One aspartate on the target's surface draws two arginines from the binder, and it is a good first clue to this site: charge matters here, alongside greasy and aromatic patches. The target is the ribosomal-protein-alanine N-acetyltransferase from Stella, an enzyme of the family that acetylates the N-terminal alanine of a ribosomal protein. The binder is a 71-residue miniprotein. Every structure and every binding effect described here is computed, not measured in a laboratory.

Target sequence: MSDPAKPDTVTTERLTLRPFTLDDLPAYVRIRDEASVRGWLRSPDEPAAVIAERSLRHFMDEWDQRGYGPWAVIDRRTGDLLGHHGLRRLPEFDGETEILYTLTERVRRQGIGVEAGRAALAYGFETLGLDRVMAITLHDNLASRGVMERLGLTYRRDTVFKGHDVVYYALDREDWLAAKAA
Starting binder sequence: MEELLAKVTTKEEFLAFNEIFFGNGYDQDIEELLYRKIRESTELTEEEKQEVLNDAYARSAKVTGLSLRSI

A model of the two together, with the target as the first chain:
Amino acid sequence: MSDPAKPDTVTTERLTLRPFTLDDLPAYVRIRDEASVRGWLRSPDEPAAVIAERSLRHFMDEWDQRGYGPWAVIDRRTGDLLGHHGLRRLPEFDGETEILYTLTERVRRQGIGVEAGRAALAYGFETLGLDRVMAITLHDNLASRGVMERLGLTYRRDTVFKGHDVVYYALDREDWLAAKAA
Amino acid sequence: MEELLAKVTTKEEFLAFNEIFFGNGYDQDIEELLYRKIRESTELTEEEKQEVLNDAYARSAKVTGLSLRSI
């Protein structure tokens, strides 16, 4: 089950990163219903409550199946859910590990995406022993690309994901270790 | 479901598998095997591979609520 050296919860300066539970659903529905979130995620044309529950249960299943997955991003001071951030195996890319994140509009441009992302990268490279972490987004999602770049991921190519033209960024373990040591 | 996937070879069989698999309990390990089998197929043309993949992608996005993942 849980390896003591592989905790399921991580804390940062401002955040608790933990597995989702169904208690998170009402707040997660509100985040998934934000117009910018629906647009950037290319969410299905269905009620946000339906979409959010599917995603939340999917994240919980990933955690149950693999012992890691996307985290609920929690504000340490208030207990508010801010979104999701973390790592998952990406079946569409032959099992590469994706860092993925979606945060409520209320906390964008406050360094939350980078703060959670550094914790996720440390988890992936140090705890899980991954060789590479990748990320994808739309080419005009400059905010998301900015987070990727601040985390040290570099642009590698254009590609297609689920019928959408996307940019592919990645960070290799040796480069992460070298940058961490600096 | 893995045993069923092992027998799938034609475009029509892949499309039928997609409908059954995504409609009857999602399993991302099986989804990964599905994509690998499509990619490695010697029976499908490249156009047929893309058609089967696009169908699977649409169903996957609906089941997971995730079409893209980062913003």

That aspartate is the target's Asp94, held in the starting model by salt bridges from the binder's Arg36 and Arg39. Both arginines lie on the binder's helix 3, where Glu32 also pairs with the target's Arg89. Helix 4 and the loop after it, residues 65 to 71, cover the rest of the site. The starting design is the first baseline. Each step tries one substitution on the current baseline, which changes only when a variant is predicted to bind better.

Step 1. Does binding survive tyrosine 26 to arginine, in the loop before helix 3?

Result: No, it is predicted to weaken, so the baseline stays. Tyr26 rests against the target's His58. The arginine variant has no placement reliable enough to show new contacts. A likely reason is the loss of an aromatic face beside that histidine.

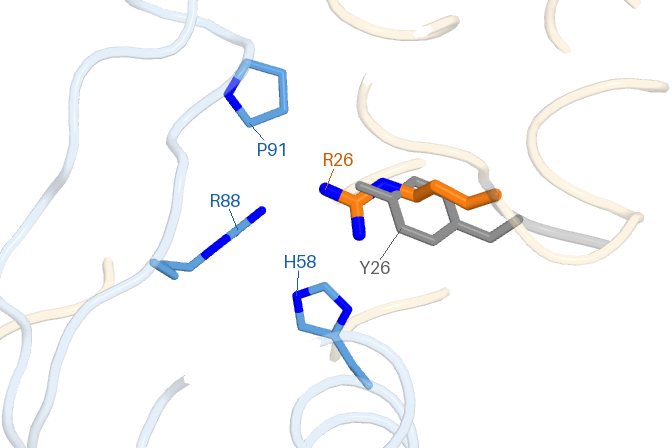
Tyrosine 26 to arginine, with the old side chain in gray, the new one in orange and the target's His58, Arg88 and Pro91 in blue. Throughout, dashed lines are the polar contacts of just the one model drawn; the discussion ignores those that don't recur across predictions.

Step 2. Is the valine 63 to alanine variant, on helix 4, predicted to strengthen or weaken binding to the target?

Result: Neither; predicted binding stays about the same, and the baseline stands. Val63 has only marginal contact with the target's Arg54, and so does Ala63. Trimming a side chain that does so little there probably costs little.

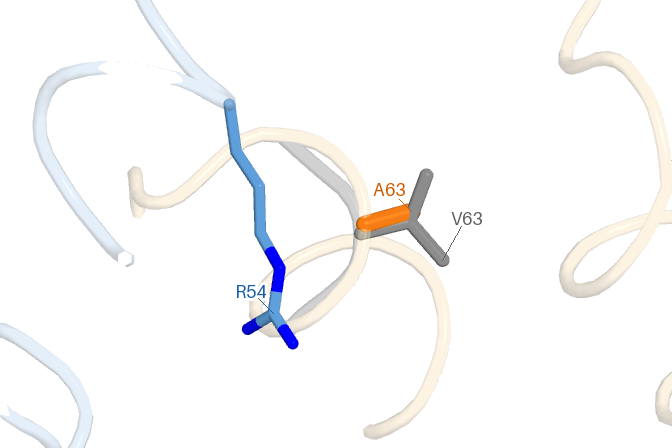
Valine 63 to alanine, near the target's Arg54.

Step 3. Can you tell me whether serine 67 to glutamate, in the final loop, improves or worsens binding to the target?

Result: Neither; it is predicted to be neutral, and the baseline is kept. The Ser67 side chain hydrogen-bonds to the backbone of the target's Arg42 and lies against that residue. Glu67 still lies against Arg42 and gains a hydrogen bond to His164, while the binder's Ser60 loses its bond to Lys162. The gains and losses may roughly cancel.

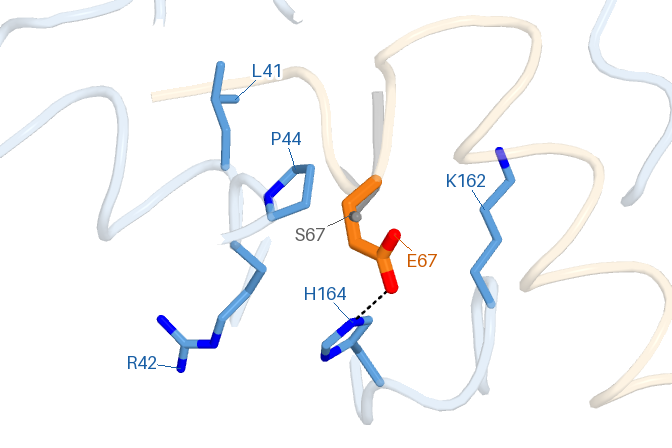
Serine 67 to glutamate, with the target's Leu41, Arg42, Pro44, Lys162 and His164.

Step 4. Give me a call on alanine 61 to histidine, on helix 4: keep, cut, or indifferent?

Result: Indifferent; predicted binding is flat, and the baseline does not move. Ala61 only grazes the target's Pro44 and Lys162. His61 settles against Pro44, but Ser60 again loses its hydrogen bond to Lys162. One modest contact appears to replace another.

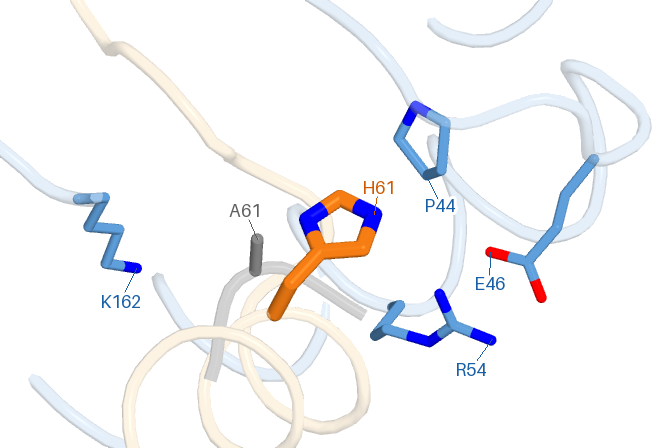
Alanine 61 to histidine, with the target's Pro44, Glu46, Arg54 and Lys162.

Step 5. Would serine 60 to leucine, on helix 4, be a gain or a loss for binding to the target?

Result: A loss, by prediction, so the baseline stays. Ser60 hydrogen-bonds to the target's Lys162, which leucine's side chain cannot do. The model of the variant is too uncertain to read contacts from. Steps 3 and 4 lose the same bond without a predicted penalty, so leucine's bulk or greasiness may matter too.

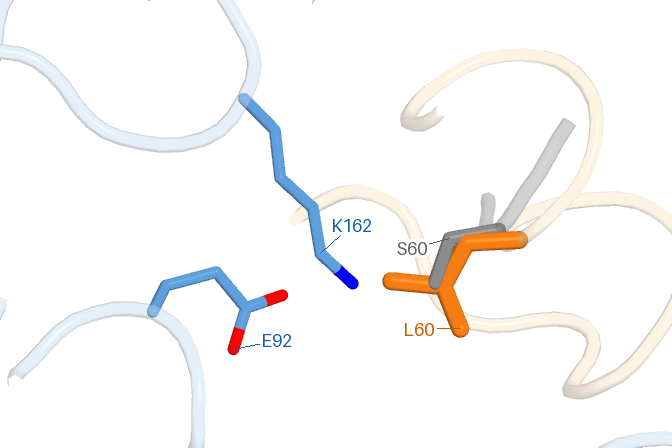
Serine 60 to leucine, with the target's Glu92 and Lys162.

Step 6. True or false: isoleucine 71 to valine, at the binder's last residue, makes it a weaker binder of the target.

Result: False; its predicted binding barely shifts, and the baseline holds. Ile71 nestles against the target's Val37, Trp40, Thr102 and Arg108, and its backbone pairs with that of Tyr101. Val71 keeps the backbone pairing and the contacts with Trp40 and Thr102, gives up Val37 and reaches Leu41. Valine is slightly smaller but just as nonpolar, which probably explains the tie.

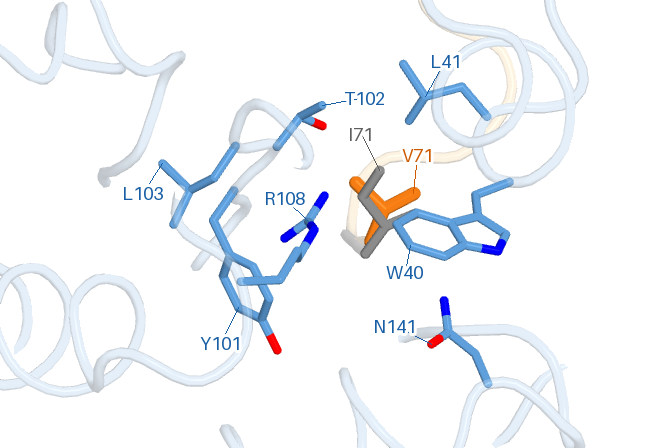
Isoleucine 71 to valine, with the target's Trp40, Leu41, Tyr101, Thr102, Leu103, Arg108 and Asn141.

Step 7. Does binding survive threonine 64 to glycine, at the end of helix 4?

Result: No, it is predicted to weaken, and the baseline is unchanged. Thr64 lies against the target's His58, and its backbone hydrogen-bonds with Ser55. The glycine variant yields no dependable placement. Glycine has no side chain to set against His58 and makes the chain more flexible, either of which could hurt.

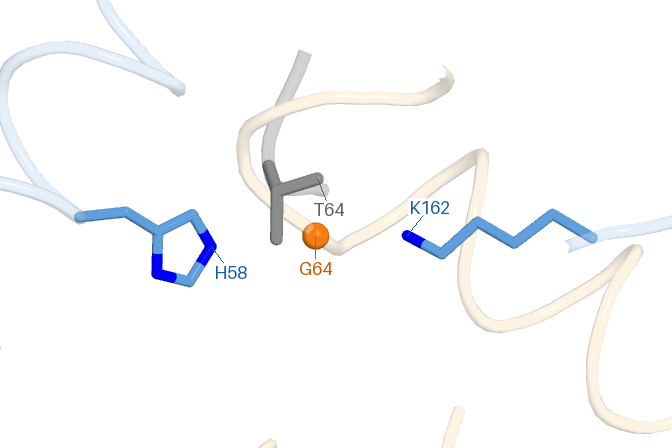
Threonine 64 to glycine, with the target's His58 and Lys162.

Step 8. Is the arginine 69 to serine variant, in the final loop, predicted to strengthen or weaken binding to the target?

Result: Predicted to strengthen it, by a large margin, so this variant becomes the baseline. Arg69 forms a salt bridge with the target's Glu98, but it also sits near two positive residues, Arg88 and Lys162. Ser69 keeps a hydrogen bond to Glu98, still touches Leu100, and makes backbone hydrogen bonds to His84 and Thr102. Nearby, Ser70 gains a bond to the backbone of Tyr101, and Ile71 reaches Leu41. Relief from the like charges is a plausible cause.

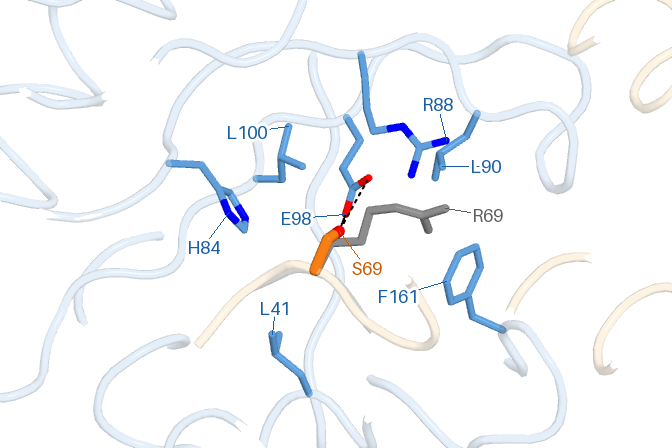
Arginine 69 to serine, with the target's Leu41, His84, Arg88, Leu90, Glu98, Leu100 and Phe161.

Step 9. Can you tell me whether threonine 64 to valine improves or worsens binding to the target?

Result: Neither; it looks neutral in the prediction, so the baseline with Ser69 stays. Val64 still rests against His58 but loses the backbone bonds to Ser55. Its neighbors rearrange: Gly65 trades backbone bonds to Arg32 and Ser55 for one to Lys162, and Leu66 leaves Ser55 for Phe161 and Lys162. Valine is close to threonine in size, which may be why it is tolerated where glycine is not.

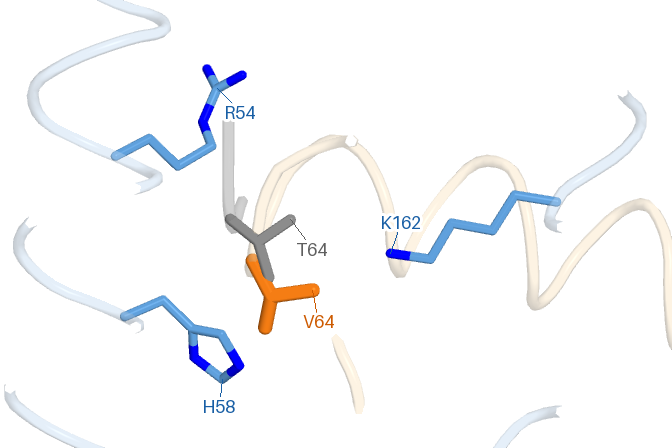
Threonine 64 to valine, with the target's Arg54, His58 and Lys162.

Step 10. Give me a call on leucine 66 to proline, in the final loop: keep, cut, or indifferent?

Result: Cut; predicted binding worsens, and the baseline stays. Leu66 lies against the target's Ser55 and Phe59, with a backbone hydrogen bond to Lys162. Pro66 moves to Ser43 and Ile51 and loses that bond. Thr64 and Gly65 also lose backbone bonds to Ser55 and Arg32, though Ser67 gains contact with Lys162. Proline's rigid ring probably disturbs the loop's path.

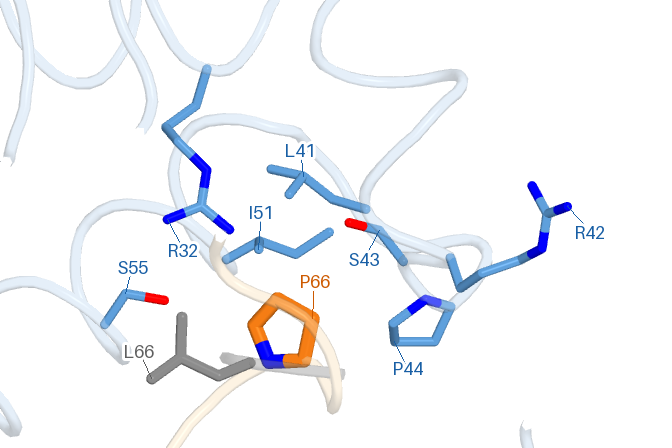
Leucine 66 to proline, with the target's Arg32, Leu41, Arg42, Ser43, Pro44, Ile51 and Ser55.

Step 11. Would valine 63 to phenylalanine be a gain or a loss for binding to the target?

Result: A loss, and a large one by prediction; the baseline stays. Phe63 makes only marginal contact with Arg54 and His58. Elsewhere, Asp29 loses a hydrogen bond to Gln65, and Thr64 loses its backbone pairing with Ser55. These changes hardly account for so large a drop, but alanine's neutral result suggests that added size is the trouble.

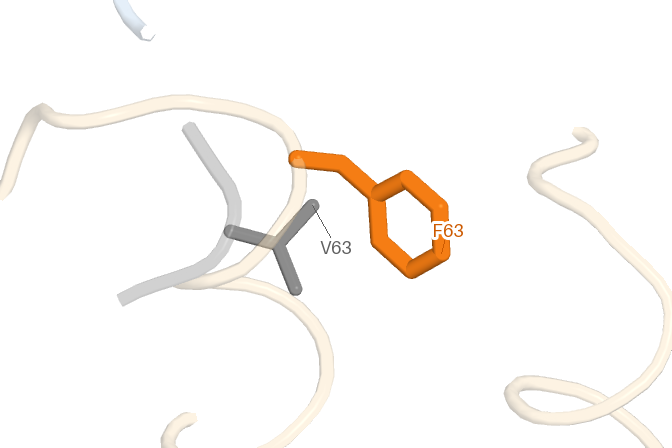
Valine 63 to phenylalanine, with no target residue close enough to be drawn.

Step 12. True or false: tyrosine 35 to glutamate, on helix 3, makes the binder a weaker binder of the target.

Result: True; it is predicted to become much weaker, so the baseline stays. Tyr35 lies against the target's Pro91 and Glu92. The glutamate variant has no trustworthy placement. Swapping an aromatic ring for a negative charge beside Glu92 is a likely problem.

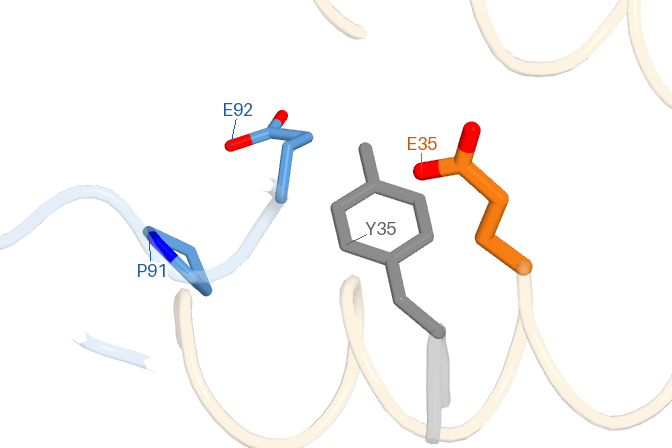
Tyrosine 35 to glutamate, with the target's Pro91 and Glu92.

Step 13. Does binding survive aspartate 29 to leucine, on helix 3?

Result: No, it is predicted to weaken, and the baseline is kept. Asp29 forms a salt bridge with the target's Arg66 and a hydrogen bond to Gln65. Leu29 has only slight contact with Arg66 and Arg89. Its side chain has no charge to offer Arg66, which probably explains the loss.

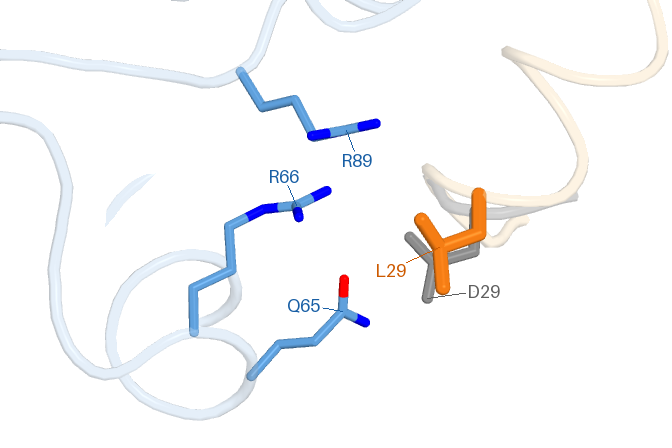
Aspartate 29 to leucine, with the target's Gln65, Arg66 and Arg89.

Step 14. Is the glutamate 31 to serine variant, on helix 3, predicted to strengthen or weaken binding to the target?

Result: Predicted to weaken it, by a large margin; the baseline stays. Glu31 lies against the target's Pro91, close to the like-charged Glu92. Ser31 keeps the proline contact and removes the like charge, while Asp29 loses its hydrogen bond to Gln65. The contacts do not explain a drop this large.

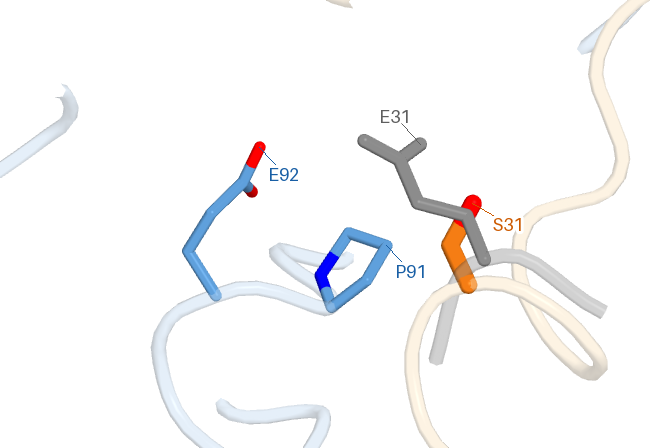
Glutamate 31 to serine, with the target's Pro91 and Glu92.

Step 15. Can you tell me whether isoleucine 71 to lysine improves or worsens binding to the target?

Result: It worsens predicted binding, so the baseline stays. Ile71 sits among Val37, Trp40, Leu41 and Thr102, with its backbone paired to Tyr101. Lys71 loses all of these and lies against Ser144 instead. Ser69 and Ser70 lose hydrogen bonds to His84, Thr102 and Tyr101 as well. A charged side chain is probably a poor match for this largely nonpolar pocket.

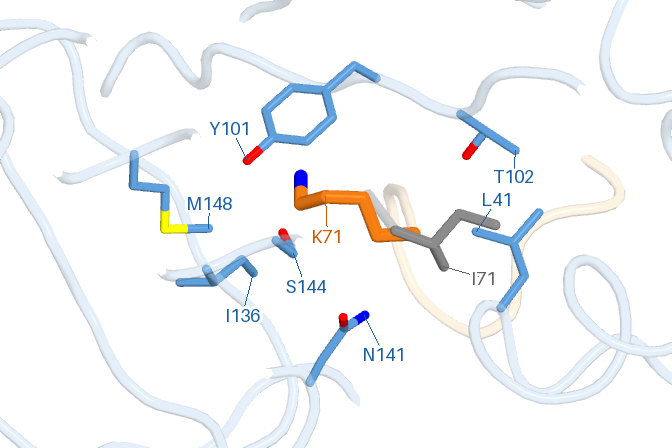
Isoleucine 71 to lysine, with the target's Leu41, Tyr101, Thr102, Ile136, Asn141, Ser144 and Met148.

Step 16. Give me a call on serine 67 to glutamate, tried again now that residue 69 is serine: keep, cut, or indifferent?

Result: Keep; predicted binding improves, and this variant becomes the baseline. The binder shifts on the target. Glu67 now forms a salt bridge with Arg32, hydrogen-bonds to Ser55, touches Phe59 and makes a backbone hydrogen bond to Arg88. Thr64 and Gly65 gain bonds to Lys162, and Leu66 reaches Arg42, while backbone bonds from Lys62 to Arg54 and from Thr64 to Ser55 disappear. The new pairing of opposite charges, absent in step 3, is a likely contributor.

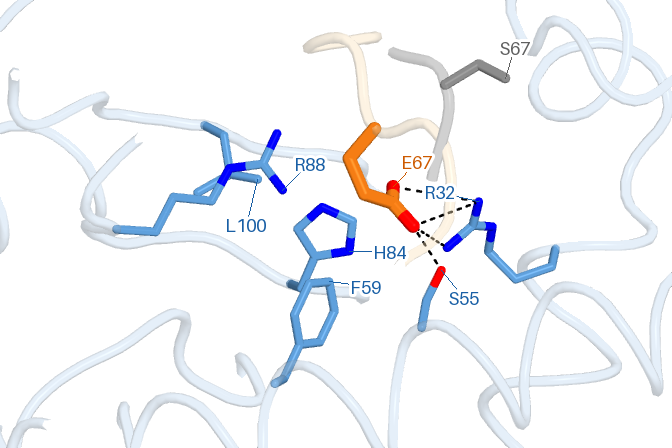
Serine 67 to glutamate, with the old binder laid onto the new pose and the target's Arg32, Ser55, Phe59, His84, Arg88 and Leu100.

Step 17. Would glutamine 28 to arginine, on helix 3, be a gain or a loss for binding to the target?

Result: A loss, by prediction, so the baseline stays. Gln28 lies against His58, Glu62 and Gln65 and hydrogen-bonds to Gln65 and Arg66. Arg28 gains a salt bridge with Glu62 and keeps the bond to Gln65, but it sits close to the like-charged Arg66, and Tyr26 loses its contact with His58. That repulsion may outweigh the new salt bridge.

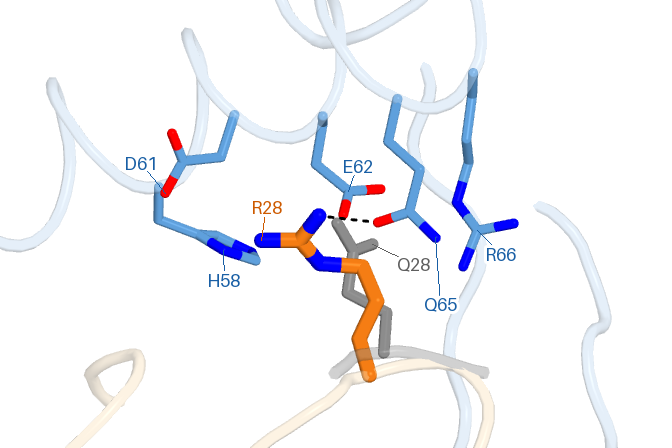
Glutamine 28 to arginine, with the target's His58, Asp61, Glu62, Gln65 and Arg66.

The best design is therefore the start with two substitutions, arginine 69 to serine and serine 67 to glutamate. Its binding is predicted to be far stronger than the start's.

Final binder sequence: MEELLAKVTTKEEFLAFNEIFFGNGYDQDIEELLYRKIRESTELTEEEKQEVLNDAYARSAKVTGLELSSI

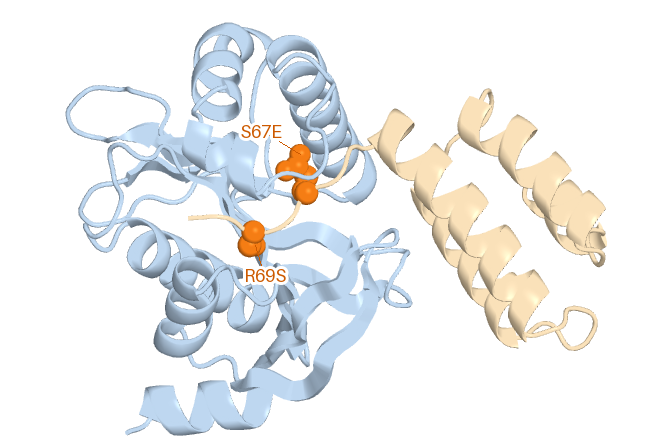
The whole final complex, with the target in pale blue, the binder in pale orange and the side chains that differ from the start as orange spheres.

What does this target want from a binder? On helix 3, the predictions favor an acid at position 29 for the target's Arg66, an aromatic at 35 against Pro91, and neutral glutamine rather than arginine at 28. Glutamate at 31 is also favored over serine, for reasons the contacts leave open. Arg36 and Arg39 answer Asp94, and Glu32 answers Arg89; these look worth keeping, though no step tests them. Just before the helix, tyrosine at 26 suits His58 better than arginine does.

On helix 4, the predictions favor a small side chain at 63, serine over leucine at 60, and threonine or valine over glycine at 64. Position 61 seems tolerant, at least of histidine. In the final loop, leucine is preferred to proline at 66, and a nonpolar residue such as isoleucine or valine to lysine at 71. Serine at 69 is strongly favored over arginine, near the target's Arg88 and Lys162. Glutamate at 67 helps only in the background with Ser69, where it meets Arg32, so its value depends on its surroundings.

What the predictions advise against is positive charge near the target's own arginines and lysine, negative charge at position 35 beside Glu92, bulk at 63, and a stiff or overly flexible residue where helix 4 runs into the final loop.